# A nanobody against a Xanthomonas helix-turn-helix regulator

The site on this Xanthomonas helix-turn-helix transcriptional regulator mixes hydrophobic and charged side chains on helices with exposed backbone in loops. A binder has to cover the nonpolar surface while replacing the hydrogen bonds that polar groups lose when water is displaced. All structures and binding changes here are computational predictions, not observations.

Target sequence: MDIGVRLMQARRNAGFTLRELAALLGVAHSTLGHWENNRSVPNARHLLKIAELTGVDAYVLLTGKPSKLNQTDSDSLPLPVGKRMA

Starting nanobody: EVQLVESGGGLVQPGGSLTLSCAASGSVSSLNVVAWYRQAPGKKRELVAGILRSGEINYMDSVKGRFTISRDNAKNSVYLQMNSLRAEDTAVYYCAAVKRRGSQGLKYWGQGTLVTVSS

Computed backbone of the complex, before any changes:
Amino acid sequence: MDIGVRLMQARRNAGFTLRELAALLGVAHSTLGHWENNRSVPNARHLLKIAELTGVDAYVLLTGKPSKLNQTDSDSLPLPVGKRMA
Amino acid sequence: EVQLVESGGGLVQPGGSLTLSCAASGSVSSLNVVAWYRQAPGKKRELVAGILRSGEINYMDSVKGRFTISRDNAKNSVYLQMNSLRAEDTAVYYCAAVKRRGSQGLKYWGQGTLVTVSS
């Protein structure tokens, strides 16, 4: 599944309209629309801002795989280091 | 759970100034973004300005140069300084924030504070 669908879902889950998230990113509304429809790909700087704004880990946005680093940020339990690094 | 409380709204003359405050119930530095929205009577609620946890700031074009958003981590507060106010700035102003909960962000809203710009 292409990154555009993950970007769209992260935005909607965080409660932003297309225009709201585009404004917070400092990009044109149509630019964000093109990213979400897989017409173009955001650069790394914009991907990191989307992650910050939506609360979705950039690793999850980029890969579609679950984050191993932020699973318990409210509870502060560390993950097993050796398994995560291997 | 994040609670956001706005204050500082009131009646002001065109060309005047007001500072709005948004107090967060927890550490404001833990919020992914804090943003001000406004809703004029009969209109859709619209974004005004936002400040990211990194400190990056974005404004809507209609308020650039007139409004300043800032954050004070020690007071757990975000401010909107509004200068050169116009009648079209009349609205209920809302503070909103996104906070990461696990792998998702959750959005929280304050109750709103009324700003009226009238001669």

Numbering runs sequentially along each chain, without an antibody scheme, and residues are the binder's unless marked as the target's. Each trial modifies the parent sequence, the best design so far.

## The CDR2 and CDR3 contacts

In our computational screen, Arg53 to His with Gly102 to Thr is predicted to leave binding about unchanged. Position 53 in CDR2 goes from grazing target Glu52 to forming a backbone hydrogen bond with it, while position 102 in CDR3 still only brushes target Gly55. Packing elsewhere is both gained and lost, and neither mutation is kept.

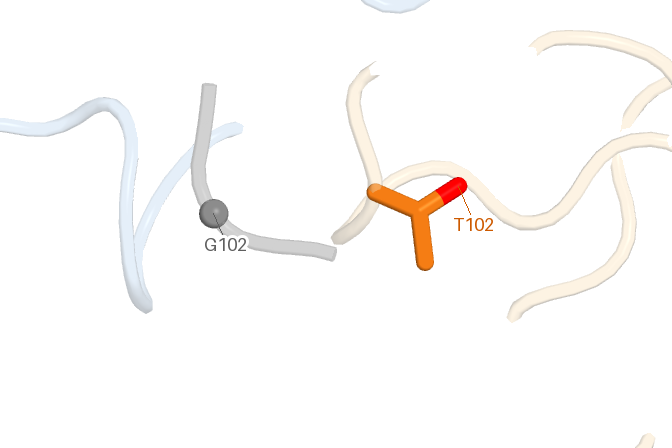
Gly102 to Thr, with the old residue in gray overlaid on the new in orange; target residues, blue in other close-ups, are too distant to appear. These views use one predicted model apiece and draw its polar contacts as dashes; the text follows the consensus of the predictions, so the two can differ.

Within the binder, changing Glu56 to Gln, Val98 to Phe and Gly105 to Ala decreases predicted affinity. In the parent sequence, Glu56 forms a salt bridge with target Lys49, Val98 rests against target Phe16, and Gly105 pairs backbone to backbone with target Thr54. The variant cannot be placed reliably, and the effects of lost charge and added bulk cannot be separated.

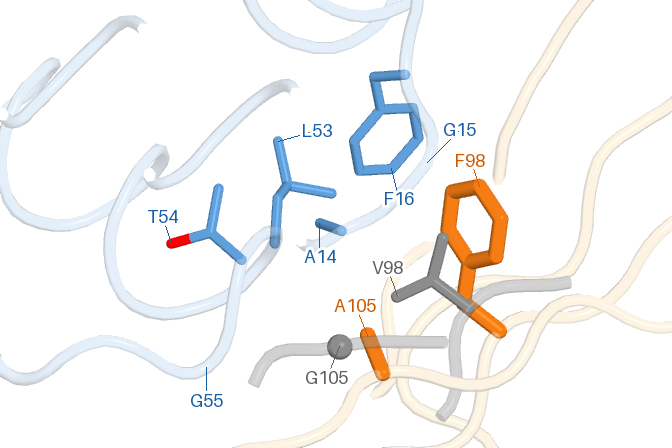
Val98 to Phe and Gly105 to Ala, with target Ala14, Phe16 and Thr54.

If Arg100 to Glu and Ser103 to Ile are engineered into CDR3, the target is expected to find the binder a looser partner. Arg100 lies against target Gly55, whereas Glu100 finds no lasting contact, and Ile103, like the serine, only skims the surface. Lys107 also loses its hydrogen bond to the backbone of target Gly15. The charge reversal may contribute, but it is not tested alone.

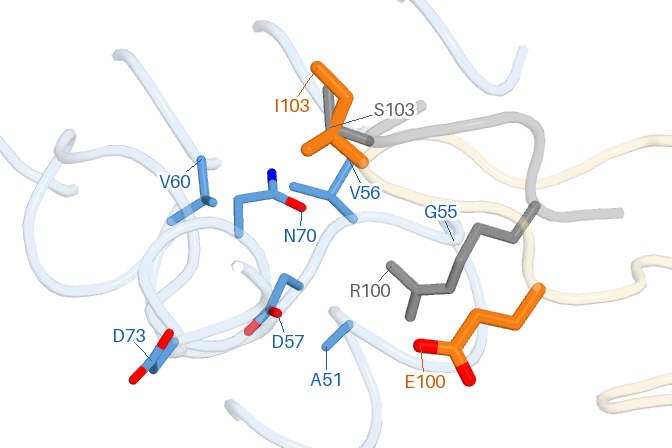
Arg100 to Glu and Ser103 to Ile, with target Gly55, Val56, Val60 and Asn70.

Compared with the parent sequence, Arg100 to Tyr with Gln104 to Gly is predicted to bind worse. The pair replaces the arginine resting on target Gly55 and a glutamine in light contact nearby. Glycine may loosen CDR3, but the modelled complex is too uncertain to supply an explanation.

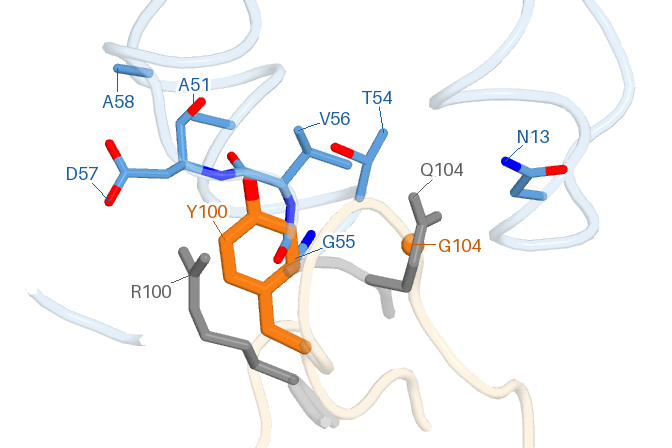
Arg100 to Tyr and Gln104 to Gly, overlaid on the parent pose, with target Asn13, Thr54 and Gly55.

Should Arg53 to Tyr be adopted, the target is expected to be held about equally tightly. The binder shifts, and Tyr53 gains the backbone hydrogen bond to target Glu52 seen with histidine, while Asn32 loses its bond to that residue's backbone. These changes may cancel, and the starting design remains the parent sequence.

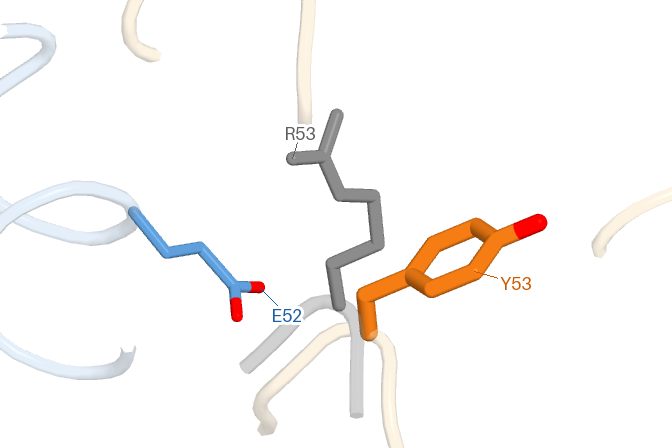
Arg53 to Tyr beside target Glu52, with the old binder overlaid on the new pose.

In the screen, Ser103 to Asn is predicted to strengthen binding. Serine only brushes target Gly55 and Val56, whereas asparagine hydrogen-bonds to the backbone of target Asp57. The longer side chain probably reaches a partner that the hydroxyl cannot. Asn103 is carried forward.

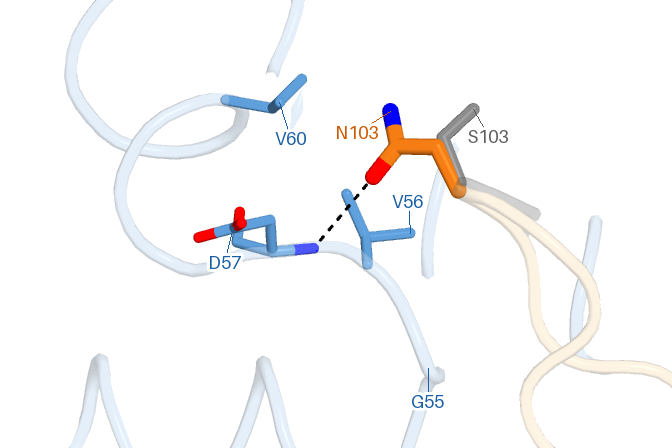
Ser103 to Asn, with target Gly55, Val56, Asp57 and Val60.

## CDR1 and the far end of CDR3

Changing Val33 to Met and Lys107 to Gln greatly decreases the binder's computed affinity. Val33 in CDR1 sits against target Leu53, and Lys107 both touches target Gly15 and hydrogen-bonds to its backbone. No dependable arrangement emerges for the variant, so neither mutation can be singled out.

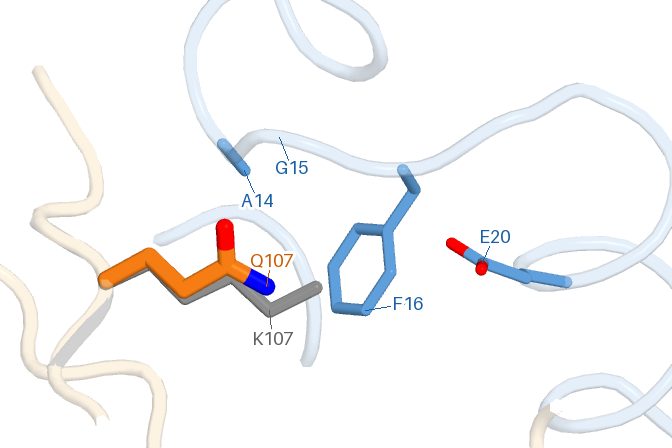
Lys107 to Gln, overlaid on the parent pose, with target Ala14, Gly15, Phe16 and Glu20.

With Val33 to Phe and Gln104 to Thr built in, the binder is predicted to be a tighter partner. Where valine reaches only target Leu53, the aromatic ring spans a hydrophobic patch of target Phe16, Leu24 and Leu53. Thr104 gains a hydrogen bond to target Asn13 and Ser54 gains one to target Glu52, although Asn103 loses its bond to target Asp57. Both mutations join the parent sequence.

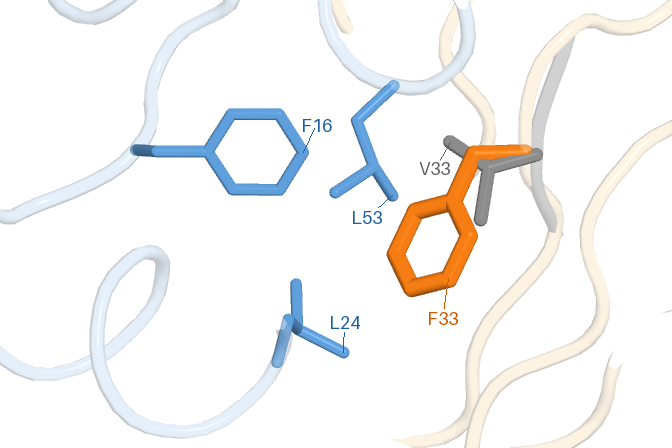
Val33 to Phe, with target Phe16, Leu24 and Leu53 and the old binder overlaid on the new pose.

Against this parent sequence, returning Phe33 to Val is computed to bind worse. Position 33 loses target Phe16 and Leu24, and Thr104 no longer bonds to target Asn13. This trial isolates the ring's contribution and suggests that it also helps seat CDR3. Phe33 stays.

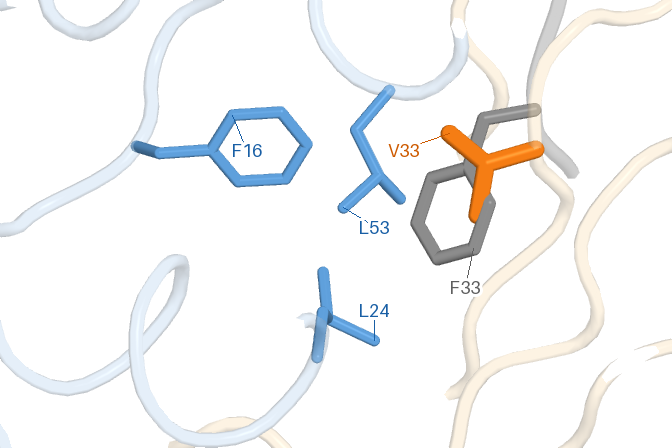
Phe33 to Val, with target Phe16, Leu24 and Leu53.

Should Arg53 to Lys, Thr104 to Trp and Lys107 to Arg be adopted, the target is predicted to be held more tightly. Trp104 trades the hydrogen bond to target Asn13 for packing against target Gln9, Ala10 and Val56. Arg107 bonds to the backbone of target Ala14 instead of target Gly15 and gives up lysine's salt bridge with target Glu20, while Lys53 makes no persistent contact. Burial of the broad indole is a plausible source of the gain, though no trial isolates it. All three mutations are kept.

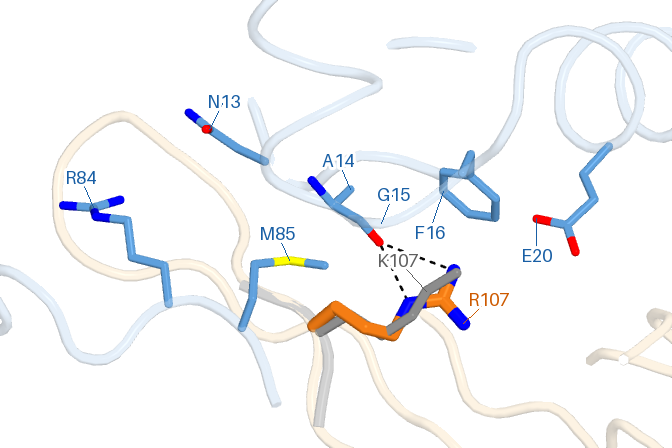
Lys107 to Arg, with target Ala14, Gly15, Phe16 and Glu20.

In the screen, Arg107 to Met is predicted to weaken binding. Methionine still lies against target Ala14 and Gly15 and adds target Phe16, but its side chain cannot donate a hydrogen bond to the backbone. The extra packing apparently does not repay that loss, and Arg107 remains.

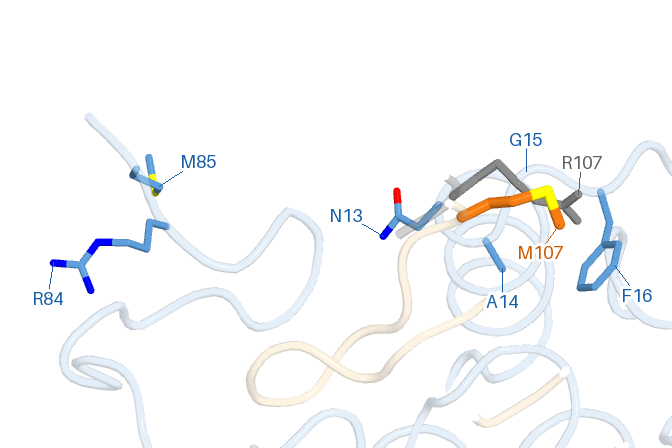
Arg107 to Met, with target Ala14, Gly15 and Phe16.

In the binder that now carries Trp104, Phe33 to Val sharply decreases predicted affinity. Valine again reaches only target Leu53, and Trp104 loses contact with target Gln9. Asn32 and Asn58 gain hydrogen bonds to the target backbone, but these seem a poor substitute for covering the hydrophobic patch.

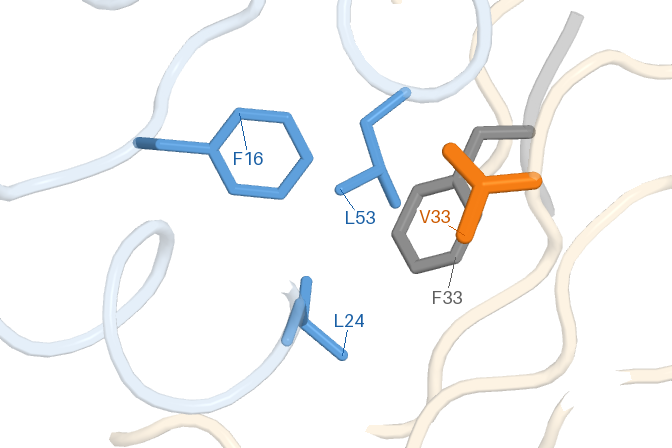
Phe33 to Val, beside target Phe16, Leu24 and Leu53.

## CDR3 along the target's loops

Relative to the parent sequence, Asn58 to Leu, Arg100 to Tyr and Arg107 to Leu together are predicted to bind far worse. Before mutation, Asn58 rests on target Leu24, Arg100 hydrogen-bonds to target Asn70 and the backbone of target Gly55, and Arg107 bonds to target Ala14. Removing both arginines may strip CDR3 of polar anchors, although the variant has no trustworthy pose to confirm this.

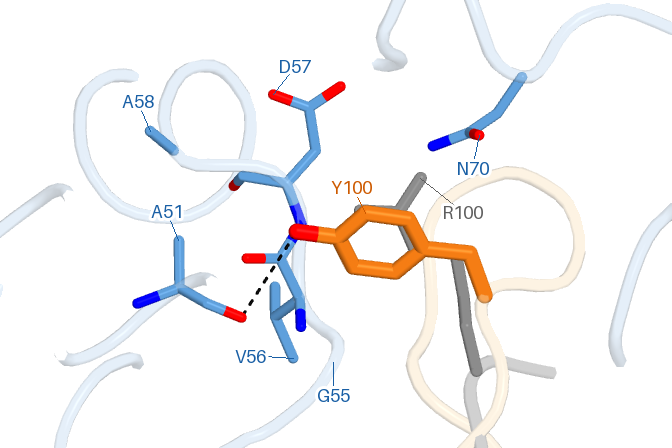
Arg100 to Tyr, with target Gly55, Asp57 and Asn70.

Should Phe33 to Leu, Arg100 to His and Arg107 to Lys be adopted, the target is expected to be held much more weakly. The binder shifts, and Leu33 retains target Phe16 and Leu53 but misses target Leu24. His100 bonds to the backbone of target Glu52 and Gly55 but loses target Asn70, and Lys107 bonds to target Gly15 in place of target Ala14. Shorter reach may matter at any of these positions.

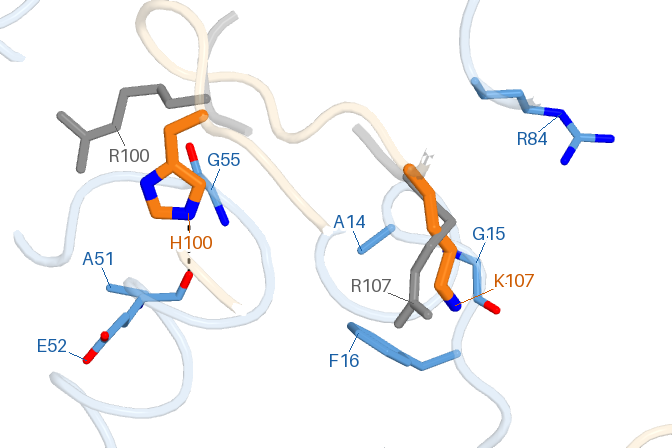
Arg107 to Lys and Arg100 to His, with target Ala14, Gly15, Glu52 and Gly55.

In the screen, Val98 to Trp is predicted to weaken binding greatly. Valine fits against target Ala14, Phe16 and Thr54. Tryptophan keeps the first two and adds a hydrogen bond to the backbone of target Ala14, but it loses target Thr54, and Trp104 comes away from target Gln9 and Ala10. The ring is probably too bulky to fit without disturbing the rest of CDR3.

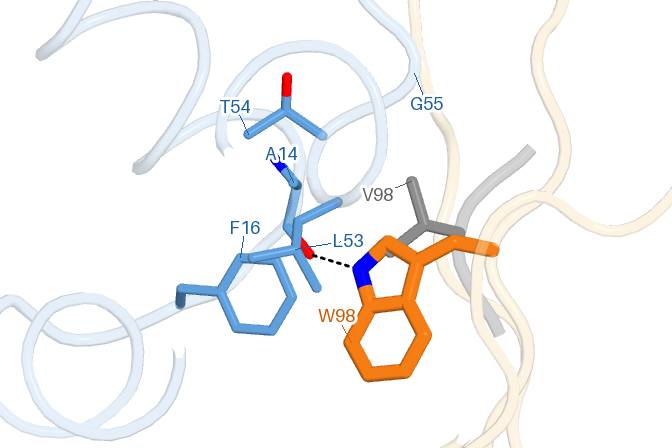
Val98 to Trp, with target Ala14, Phe16 and Thr54.

Within the binder, changing Phe33 to Val, Leu106 to Val and Arg107 to Lys greatly decreases modelled affinity. Position 33 retreats to target Leu53, position 106 loses its faint contact with target Asn13, and position 107 moves its hydrogen bond to target Gly15. Phe33 to Val alone causes a large predicted loss in this parent sequence, so it could account for much of this one.

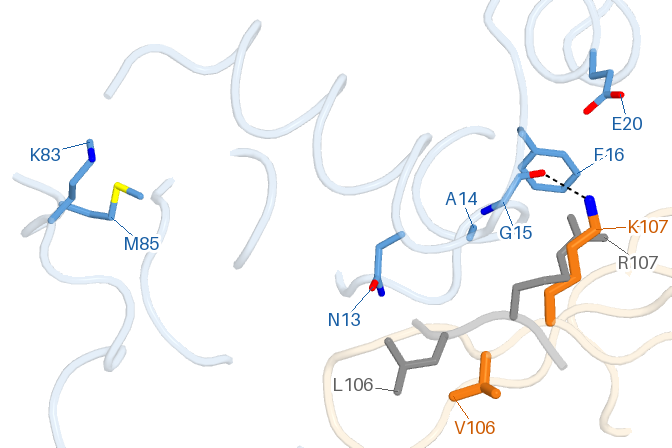
Arg107 to Lys and Leu106 to Val, with target Asn13, Ala14, Gly15 and Phe16.

If Val98 to Ser is introduced, the target is predicted to find the binder a far looser partner. Serine keeps none of valine's steady contacts with target Ala14, Phe16 and Thr54. The binder shifts, and framework Tyr37 loses its packing against target Glu20. A small polar side chain seems unable to fill this largely nonpolar space, so Val98 stays.

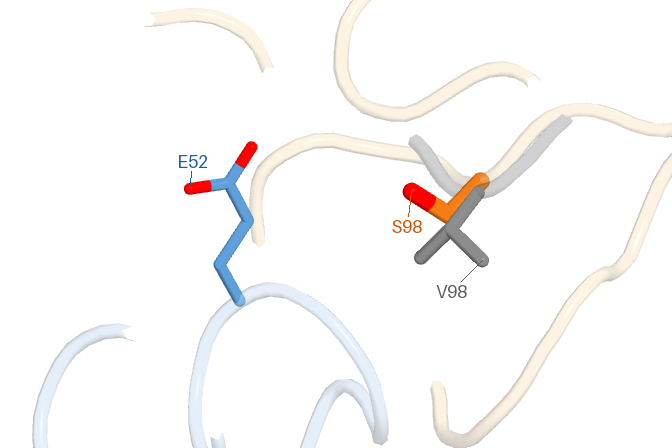
Val98 to Ser, with target Glu52 and the old binder overlaid on the new pose.

## The interface as a whole

The best design differs from the start by Val33 to Phe, Arg53 to Lys, Ser103 to Asn, Gln104 to Trp and Lys107 to Arg. It is predicted to bind far better, with a confidently modelled interface.

Final sequence: EVQLVESGGGLVQPGGSLTLSCAASGSVSSLNFVAWYRQAPGKKRELVAGILKSGEINYMDSVKGRFTISRDNAKNSVYLQMNSLRAEDTAVYYCAAVKRRGNWGLRYWGQGTLVTVSS

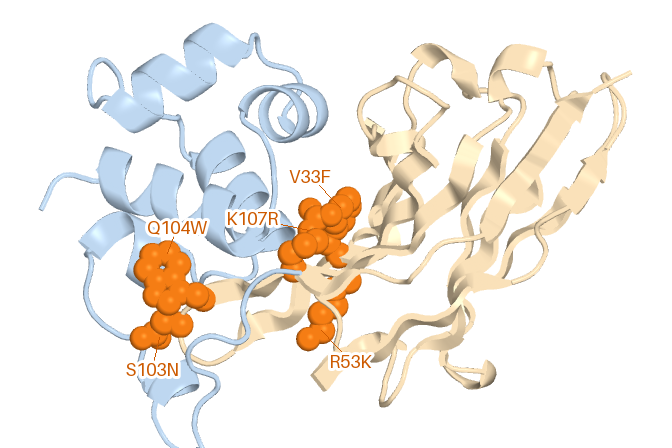
The final complex, with the target pale blue, the binder pale orange and side chains that differ from the start as orange spheres.

The predictions favor a closely fitted hydrophobic center. Phenylalanine at position 33 covers target Phe16, Leu24 and Leu53, while a compact valine at 98 fits against target Ala14, Phe16 and Thr54.

Around that center, they favor hydrogen bonds to the target's backbone, made by Arg100, Gly105 and Arg107. Asparagine suits position 103, where it finally bonds to target Asn70. The best design also has Trp104 against target Gln9, Ala10 and Val56, and Glu56 paired with target Lys49, though positions 56, 100, 104 and 105 are tested only alongside other mutations. Position 53 appears tolerant.

The predictions argue against shrinking Phe33, making position 98 bulky or small and polar, and exchanging the hydrogen bond of Arg107 for nonpolar packing alone.